The surface that this nanobody covered on its target, a DUF2442 domain-containing protein from Gammaproteobacteria, ran from a helix with exposed leucines across several strands to loops rich in acidic residues. Every structure and effect described here was computed, with a predicted interface rather than an experiment deciding each outcome.

Target sequence: MTLPKVSTVIAKPGYILVLKFTDGKTGEVCIAESLHGPLFEPLRKPENFLLAAVDDFGAVYWPLPECNHTPDYAPDALYRMLG

Starting nanobody, numbered sequentially rather than by an antibody scheme: QVQLQESGGGLVQAGGSLRLTCALSERISSNWLLGWFRQPPGKEREFVASLLVRYDLTHYTDSVKGRFTISRDNAENTLYLQMNSLKTEDTAVYYCAARDLGGFNSRGPFEYWGQGTQVTVSS

Computed backbone of the complex, before any changes:
């Protein structure tokens, strides 16, 4: 059993992530309800949210130029959201 | 590897203007985040401005809002920083930077950096 890994992400306005996983599963998820608390609150700003990228572990993260911490989102959580 | 080269720096009186140019070795892609940073004397490098190419979305640090404008010219593979109403506090080495958001491996905001160009604002 292989853990899900994201292969591509494109963030869209409205807190939407367009995802493709390494197993070929694709879809869009809205993560607006996750954007609370000190780690994720900065992503409510479009200039931050739209920076979504994928790291070498298949996780989605946001390379925020003015922050020392880097928000990320677990690929298995995103995989479950696609159903 | 993307190579970046800044130009256009120099000495300018307070209240004046300069336009910095950053030549890129590759075509500017919709997947790129482009940026300008600066290092004032005796201080750490700090963010100035960024341009998210896919949405043409700009972001500026508070101290330069309304005075600086980041822009690009895809035909010339160039990034610009128009700096108006310059202040002595803007004195710094300015760096252009780029990151391919479609690529990966680094969690930093920018992977590729120029060598820098000096901007000196005299009173």
């Amino acid at each position: 059993m292989t853990l899900p890994k994201v292969s591509t992400v494109i963030a869209k306005p409205g807190y939407i992530l367009v995802l493709k996983f390494t197993d070929g599963k694709t879809g869009e998820v809205c993560i607006a309800e996750s954007l609370h608390g000190p780690l994720f609150e900065p992503l409510r700003k479009p200039e931050n949210f739209l920076l979504a990228a994928v790291d070498d572990f298949g996780a989605v993260y946001w390379p925020l130029p003015e922050c020392n911490h880097t928000p990320d989102y677990a690929p298995d959580a995103l995989y479950r959201m696609l159903g | 590897q993307v190579q970046l080269q800044e130009s256009g720096g120099g000495l300018v009186q307070a209240g004046g203007s300069l336009r910095l140019t950053c030549a890129l070795s590759e075509r500017i892609s919709s997947n790129w985040l482009l940026g300008w940073f600066r290092q004032p004397p005796g201080k750490e490098r700090e963010f100035v401005a960024s341009l998210l190419v896919r949405y043409d979305l700009t972001h500026y640090t508070d101290s330069v809002k309304g005075r600086f404008t980041i822009s690009r010219d895809n035909a010339e593979n160039t990034l610009y920083l128009q700096m108006n109403s310059l202040k002595t506090e803007d004195t710094a080495v300015y760096y252009c930077a780029a990151r391919d958001l479609g690529g990966f491996n680094s969690r930093g905001p920018f992977e590729y950096w120029g060598q820098g160009t000096q901007v000196t604002v005299s009173s």

At the start, binder L33, L52 and L101 gathered around target L51. In CDR2, Y55 hydrogen-bonded to the backbone of target A11, while H59 and framework T61 bonded to target E66. In CDR3, R99 and the backbone of S106 bonded to target Y61, and R107 formed salt bridges with target D55 and D72. Each step mutated the best design so far and was compared with it.

Step 1, R99P/L101I/F110K, ranked far worse. These CDR3 mutations removed the side chain bonded to target Y61, reshaped the one against L51 and put a charge near P65. The variant could not be placed reliably on the target, so its new contacts were unknown.

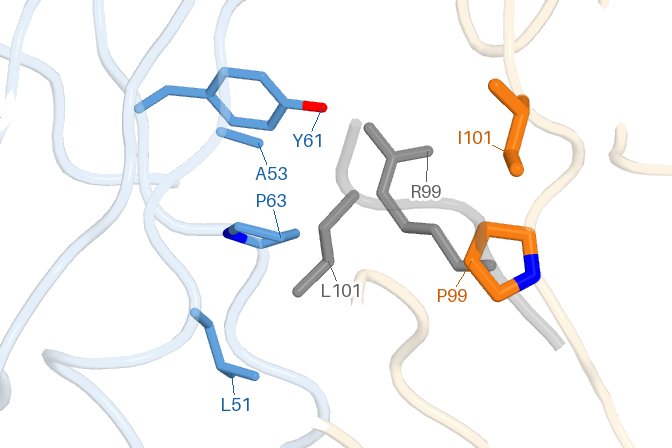
Binder L101I and R99P overlaid on the earlier pose near target L51 and Y61, with old side chains gray, new ones orange and target residues blue. These views use one predicted model apiece and draw its polar contacts as dashes; a bond that most other predictions lack is treated as absent in the text.

In step 2, R99Y/N105L/F110Y had a strongly negative predicted effect. Binder R99 had bonded to target Y61, whereas N105 and F110 had only grazed target D56 and P65. Leucine offers an aspartate no polar partner, but without a dependable pose the cause remained open.

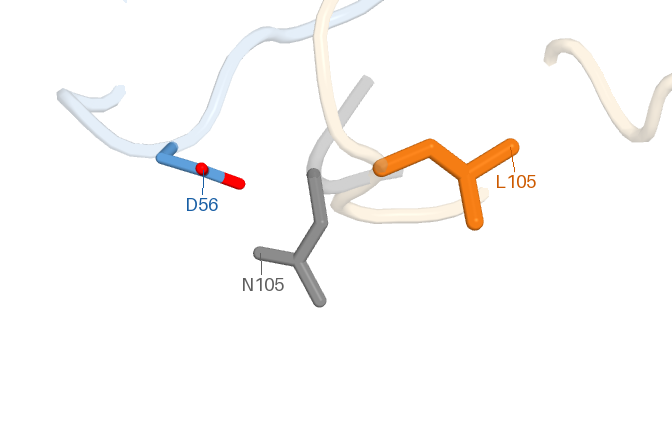
Binder N105L beside target D56.

R54G/Y55W/R99E, step 3, gave a much poorer predicted binder, with no trustworthy pose. Glycine removed the side chain lying on target I10, and tryptophan replaced a tyrosine that had fitted against target P13 and L50 while bonding to A11. Glutamate also brought negative charge toward an already acidic target.

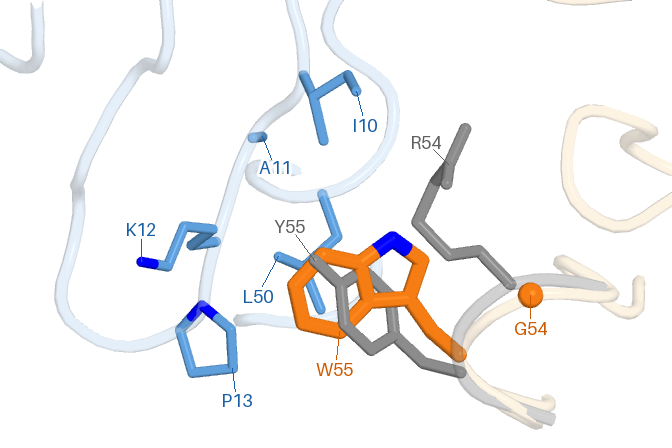
Binder Y55W and R54G on the earlier pose, near target I10, A11, P13 and L50.

With L57N/R99Y/F110L in step 4, the modelled interaction got much weaker. Binder L57 had rested against target E47, and asparagine offered less nonpolar surface for that contact. The arginine bonded to target Y61 was replaced too, and the uncertain placement left these effects inseparable.

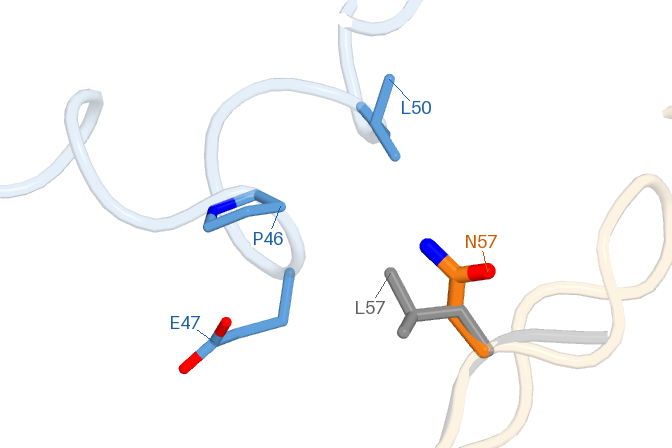
Binder L57N on the earlier pose, beside target P46, E47 and L50.

Step 5, L52S/L57N/F104Y/N105E, also ranked far worse. Binder L52 had covered target L50 and L51, which a small polar serine would do poorly. In CDR3, F104 had lain on target D55 and D56, where the new glutamate next to it might have been repelled. No reliable complex emerged to test either idea.

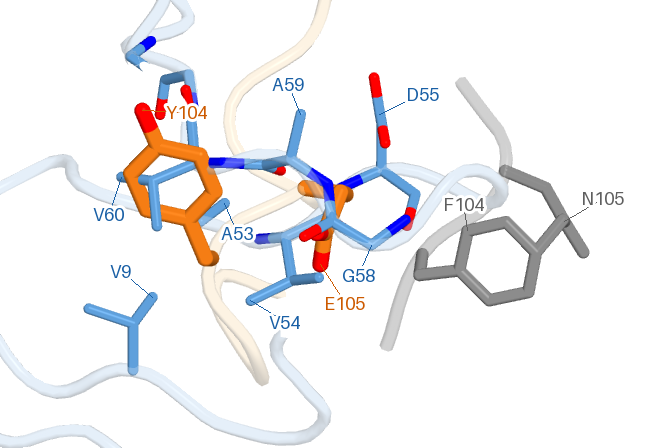
Binder F104Y and N105E on the earlier pose, near target V54, D55 and Y61.

The predicted effect of L101Y/R107I/G108F/P109F in step 6 was strongly negative. Isoleucine could not replace the salt bridges from binder R107 to target D55 and D72, a plausible cost. Aromatic rings also arrived at positions near target L51, P63 and P65, and the variant found no convincing orientation.

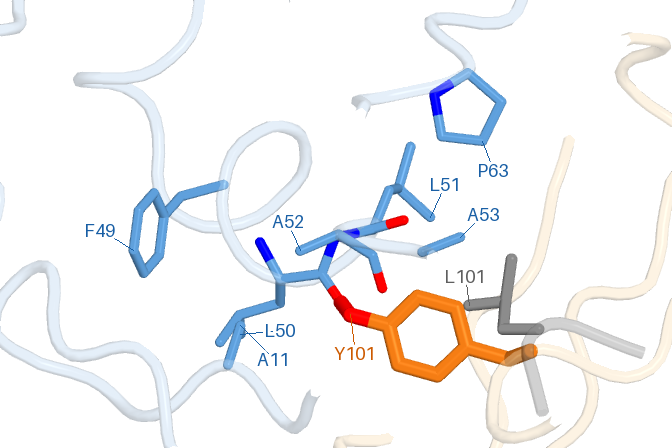
Binder L101Y among target L50, L51, A53 and P63.

Step 7, L33A/R54S/L57F/F110I, produced a far poorer predicted binder. It shortened the side chains that had met target L51 and I10 and enlarged the one against E47. Lost packing may have mattered, although the pose was too uncertain to show it.

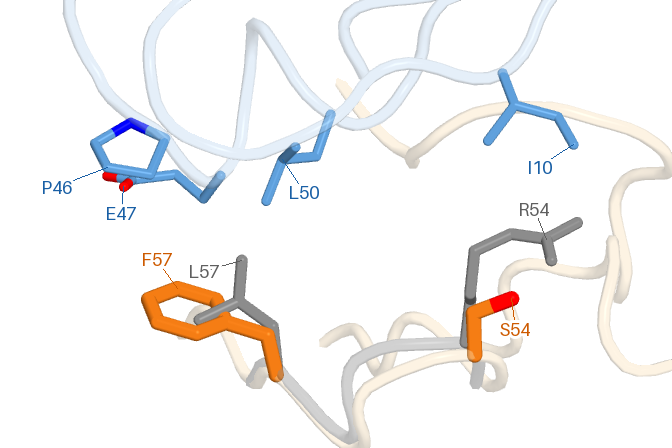
Binder L57F and R54S on the earlier pose, near target I10, E47 and L50.

L33I/R99H/F104L/F110L greatly weakened the modelled interaction in step 8. The hydrophobic positions stayed hydrophobic, but shapes changed against target L51, D55 and D56, and histidine had less reach toward Y61 than arginine. Even these fairly conservative mutations, taken together, left no credible pose.

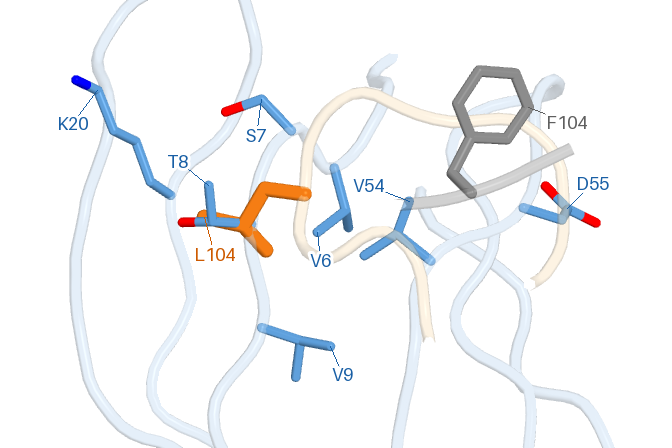
Binder F104L on the earlier pose, near target S7, V54 and D55.

In step 9, R54K/R99H/L101F/P109H ranked far worse. Lysine kept the charge of the arginine on target I10, while rings replaced the side chains meeting target Y61 and L51. Crowding there was possible, but the binder's position was unresolved.

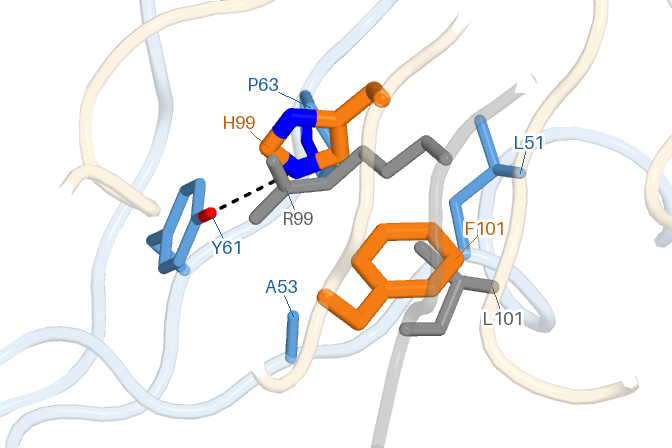
Binder L101F and R99H near target L51, A53, Y61 and P63.

Step 10, L57I/H59Y/L101W, had a large negative predicted effect. Binder L57 and H59 had both leaned on target E47, and H59 had bonded to target E66. Tryptophan added considerable bulk beside target L51, and no dependable pose resulted. The starting nanobody remained the best design so far.

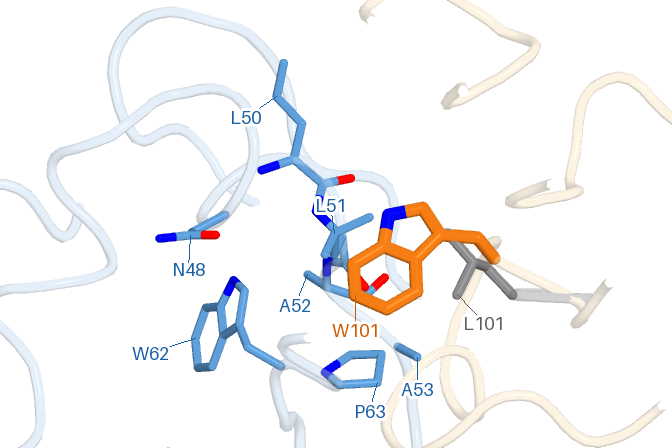
Binder L101W on the earlier pose, near target L51, A53 and P63.

With L33Y/R99I/N105G in step 11, the modelled interaction got stronger, and all three mutations were carried forward. Binder Y33 kept the packing against target L51. Where N105 had only brushed target D56, G105 formed backbone-to-backbone hydrogen bonds with target V54 and D56, and neighboring F104 gained contact with target S7. Having no side chain, glycine probably let the loop approach closely enough to pair.

Meanwhile, binder I99 scarcely reached target Y61, and the bonds to that residue from binder positions 99 and 106 both disappeared. R99 was therefore dispensable in this setting, despite having been mutated in many losing variants. No single mutation could be credited with the gain.

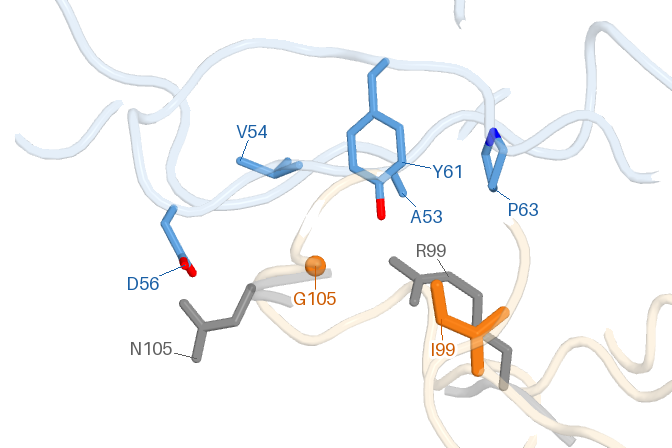
Binder N105G and R99I near target V54, D56 and Y61.

Step 12, Y55E/I99W/L101Y, ranked far worse than this new design. Glutamate removed the ring that had lain against target P13 and L50, and large aromatics replaced the aliphatic residues near target Y61 and L51. Either change could have contributed to the lack of a reliable pose.

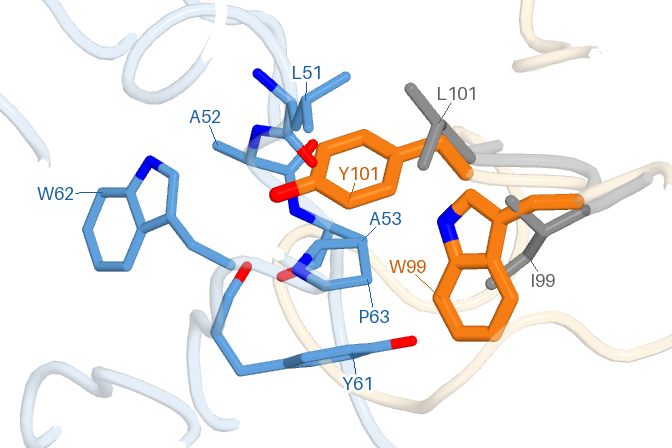
Binder L101Y and I99W near target L51, A53, Y61 and P63.

W32Y/F104R/S106P/E111Q, step 13, gave a better predicted binder and became the best design so far. Binder R104 kept the phenylalanine's contacts with target S7 and V54 but gave up those with D55 and D56, forming no salt bridge despite its charge. Binder P106 only skimmed target D56 and Y61, and binder positions 32 and 111 made no lasting contact before or after.

Elsewhere, binder L101 moved its packing from target L51 to A53, and binder H59 stopped leaning on target E47. These contacts did not clearly explain the improvement. Proline may have stiffened the loop, and the more positive net charge may have suited the acidic surface.

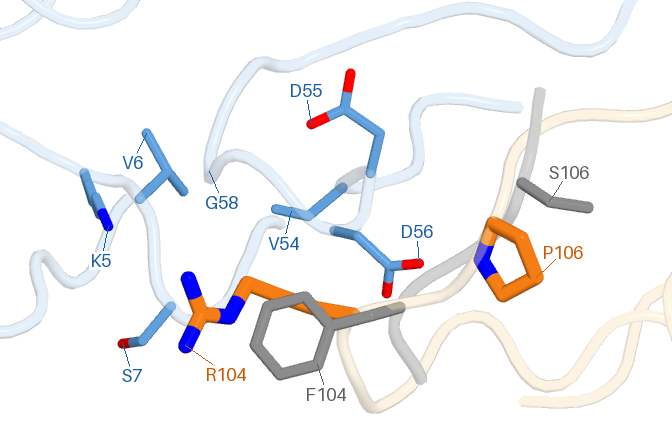
Binder F104R and S106P near target S7, V54, D55 and D56.

In step 14, Y55D/I99Q/R104T/P106A had a strongly negative predicted effect. Aspartate replaced the tyrosine bonded to target A11, glutamine replaced an isoleucine that by now rested on target P63, and threonine shortened the side chain spanning target S7 and V54. Net charge fell as well, and the complex could not be modelled with confidence.

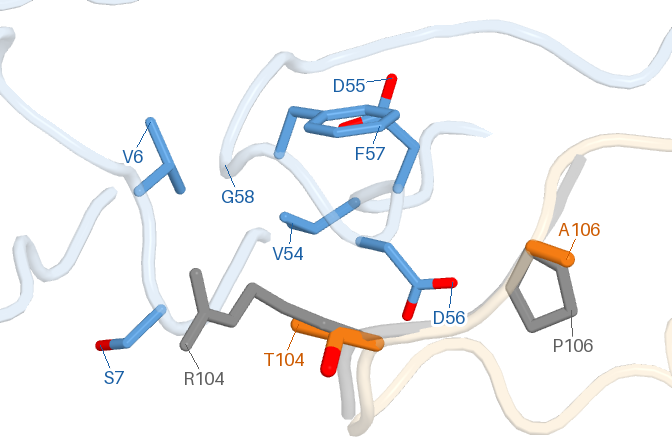
Binder R104T and P106A near target S7, V54, D55 and D56.

Step 15, R54E/R104Y/R107G, made the modelled interaction much weaker. Three arginines were lost: those on target I10, on target S7 and V54, and in the salt bridges to target D55 and D72. The result fitted a preference for positive charge, though no trustworthy pose showed which loss mattered.

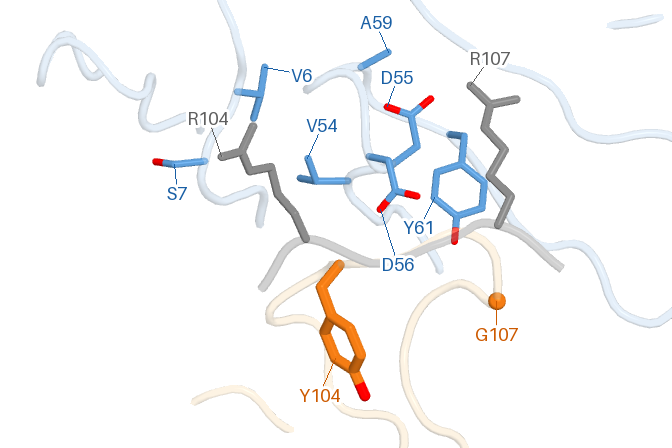
Binder R104Y and R107G near target S7, V54, D55 and Y61.

R54F/H59Y/P106K ranked far worse in step 16. Binder F54 still lay on target I10, and K106 touched the target as lightly as proline had. Binder Y59 rested against target E47 but lacked the histidine's bond to E66. Although binder L101 regained target L51, R104 lost target S7 and G105 lost its backbone bond to target V54. The added packing apparently did not make up for these losses.

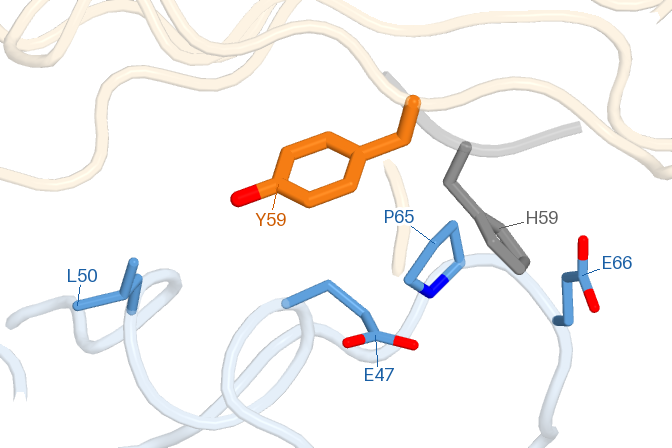
Binder H59Y near target E47, L50, P65 and E66.

Step 17, Y33M/L52I/G105R, yielded a much poorer predicted binder. The pose shifted, with binder M33 reaching target P63 as well as L51, and binder I52 keeping target L51 but losing L50. Binder R105 traded glycine's backbone bonds for salt bridges to target D55 and D72 and packing against Y61. Those had been the partners of binder R107, so the new arginine may have competed for a site that was already served.

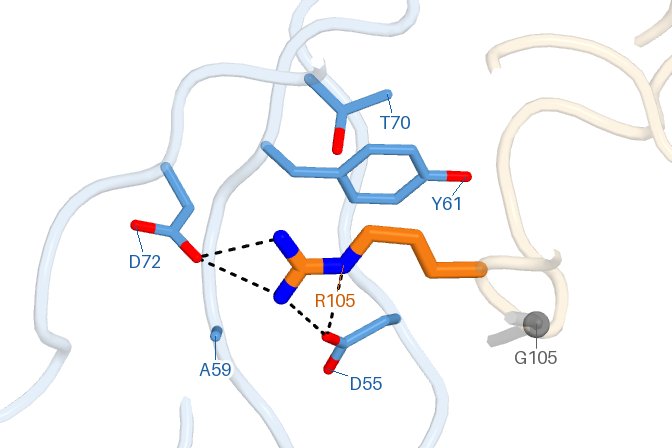
Binder G105R near target D55, Y61 and D72, with the old binder laid onto the new pose.

For R54S/L57T/G102K/G103I in step 18, the predicted effect was strongly negative. Serine lost the packing on target I10, and threonine lost a light touch on target E47 and L50. Binder K102 and I103 merely grazed the target around T8 and V54, much as the glycines had. The variant thus surrendered CDR2 contacts, and perhaps CDR3 flexibility, for little in return.

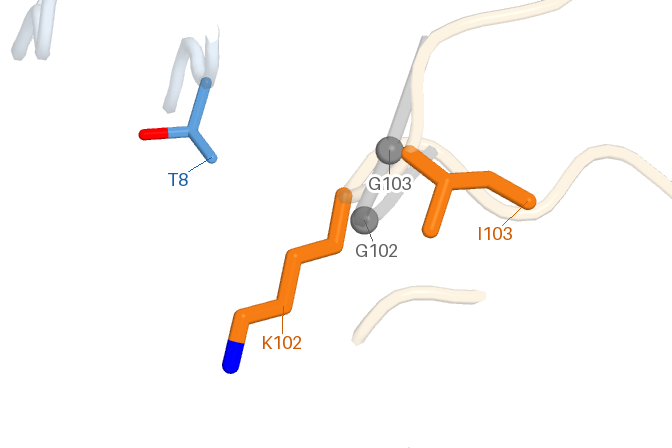
Binder G102K and G103I beside target T8.

The best design overall came from step 13 and carried W32Y/L33Y/R99I/F104R/N105G/S106P/E111Q. It ranked far better than the start, and its interface was predicted with moderate confidence.

Final sequence: QVQLQESGGGLVQAGGSLRLTCALSERISSNYYLGWFRQPPGKEREFVASLLVRYDLTHYTDSVKGRFTISRDNAENTLYLQMNSLKTEDTAVYYCAAIDLGGRGPRGPFQYWGQGTQVTVSS

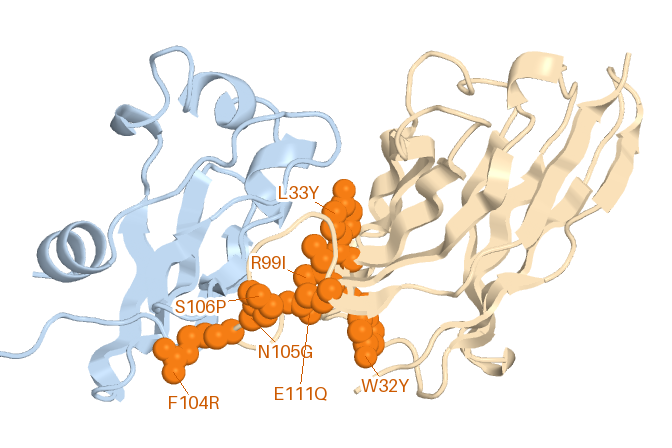
The whole final complex, with the target pale blue, the binder pale orange and side chains that differ from the start as orange spheres.

The predictions favored a CDR3 lying close to the target, with glycine at binder position 105 pairing with the backbone of target V54 and D56, and arginine at 107 bridging target D55 and D72. Around these sat binder R104 against target S7 and V54, proline at 106, and medium-sized aliphatic residues at 99 and 101 against target P63 and A53. The rest of the favored interface placed binder Y33 and L52 on the target's leucine patch, a long side chain at 54 on target I10, and tyrosine at 55 by target A11 and P13. Binder F47 covered target P65 and E66, with binder H59 and T61 supplying hydrogen bonds to that glutamate.

The predictions disfavored combinations that added acidic residues, put aromatic rings at binder positions 99 or 101, trimmed the CDR2 side chains, or replaced H59, G105 or R107. Because every step changed several residues at once, these were preferences inferred from groups of mutations, with no position tested alone.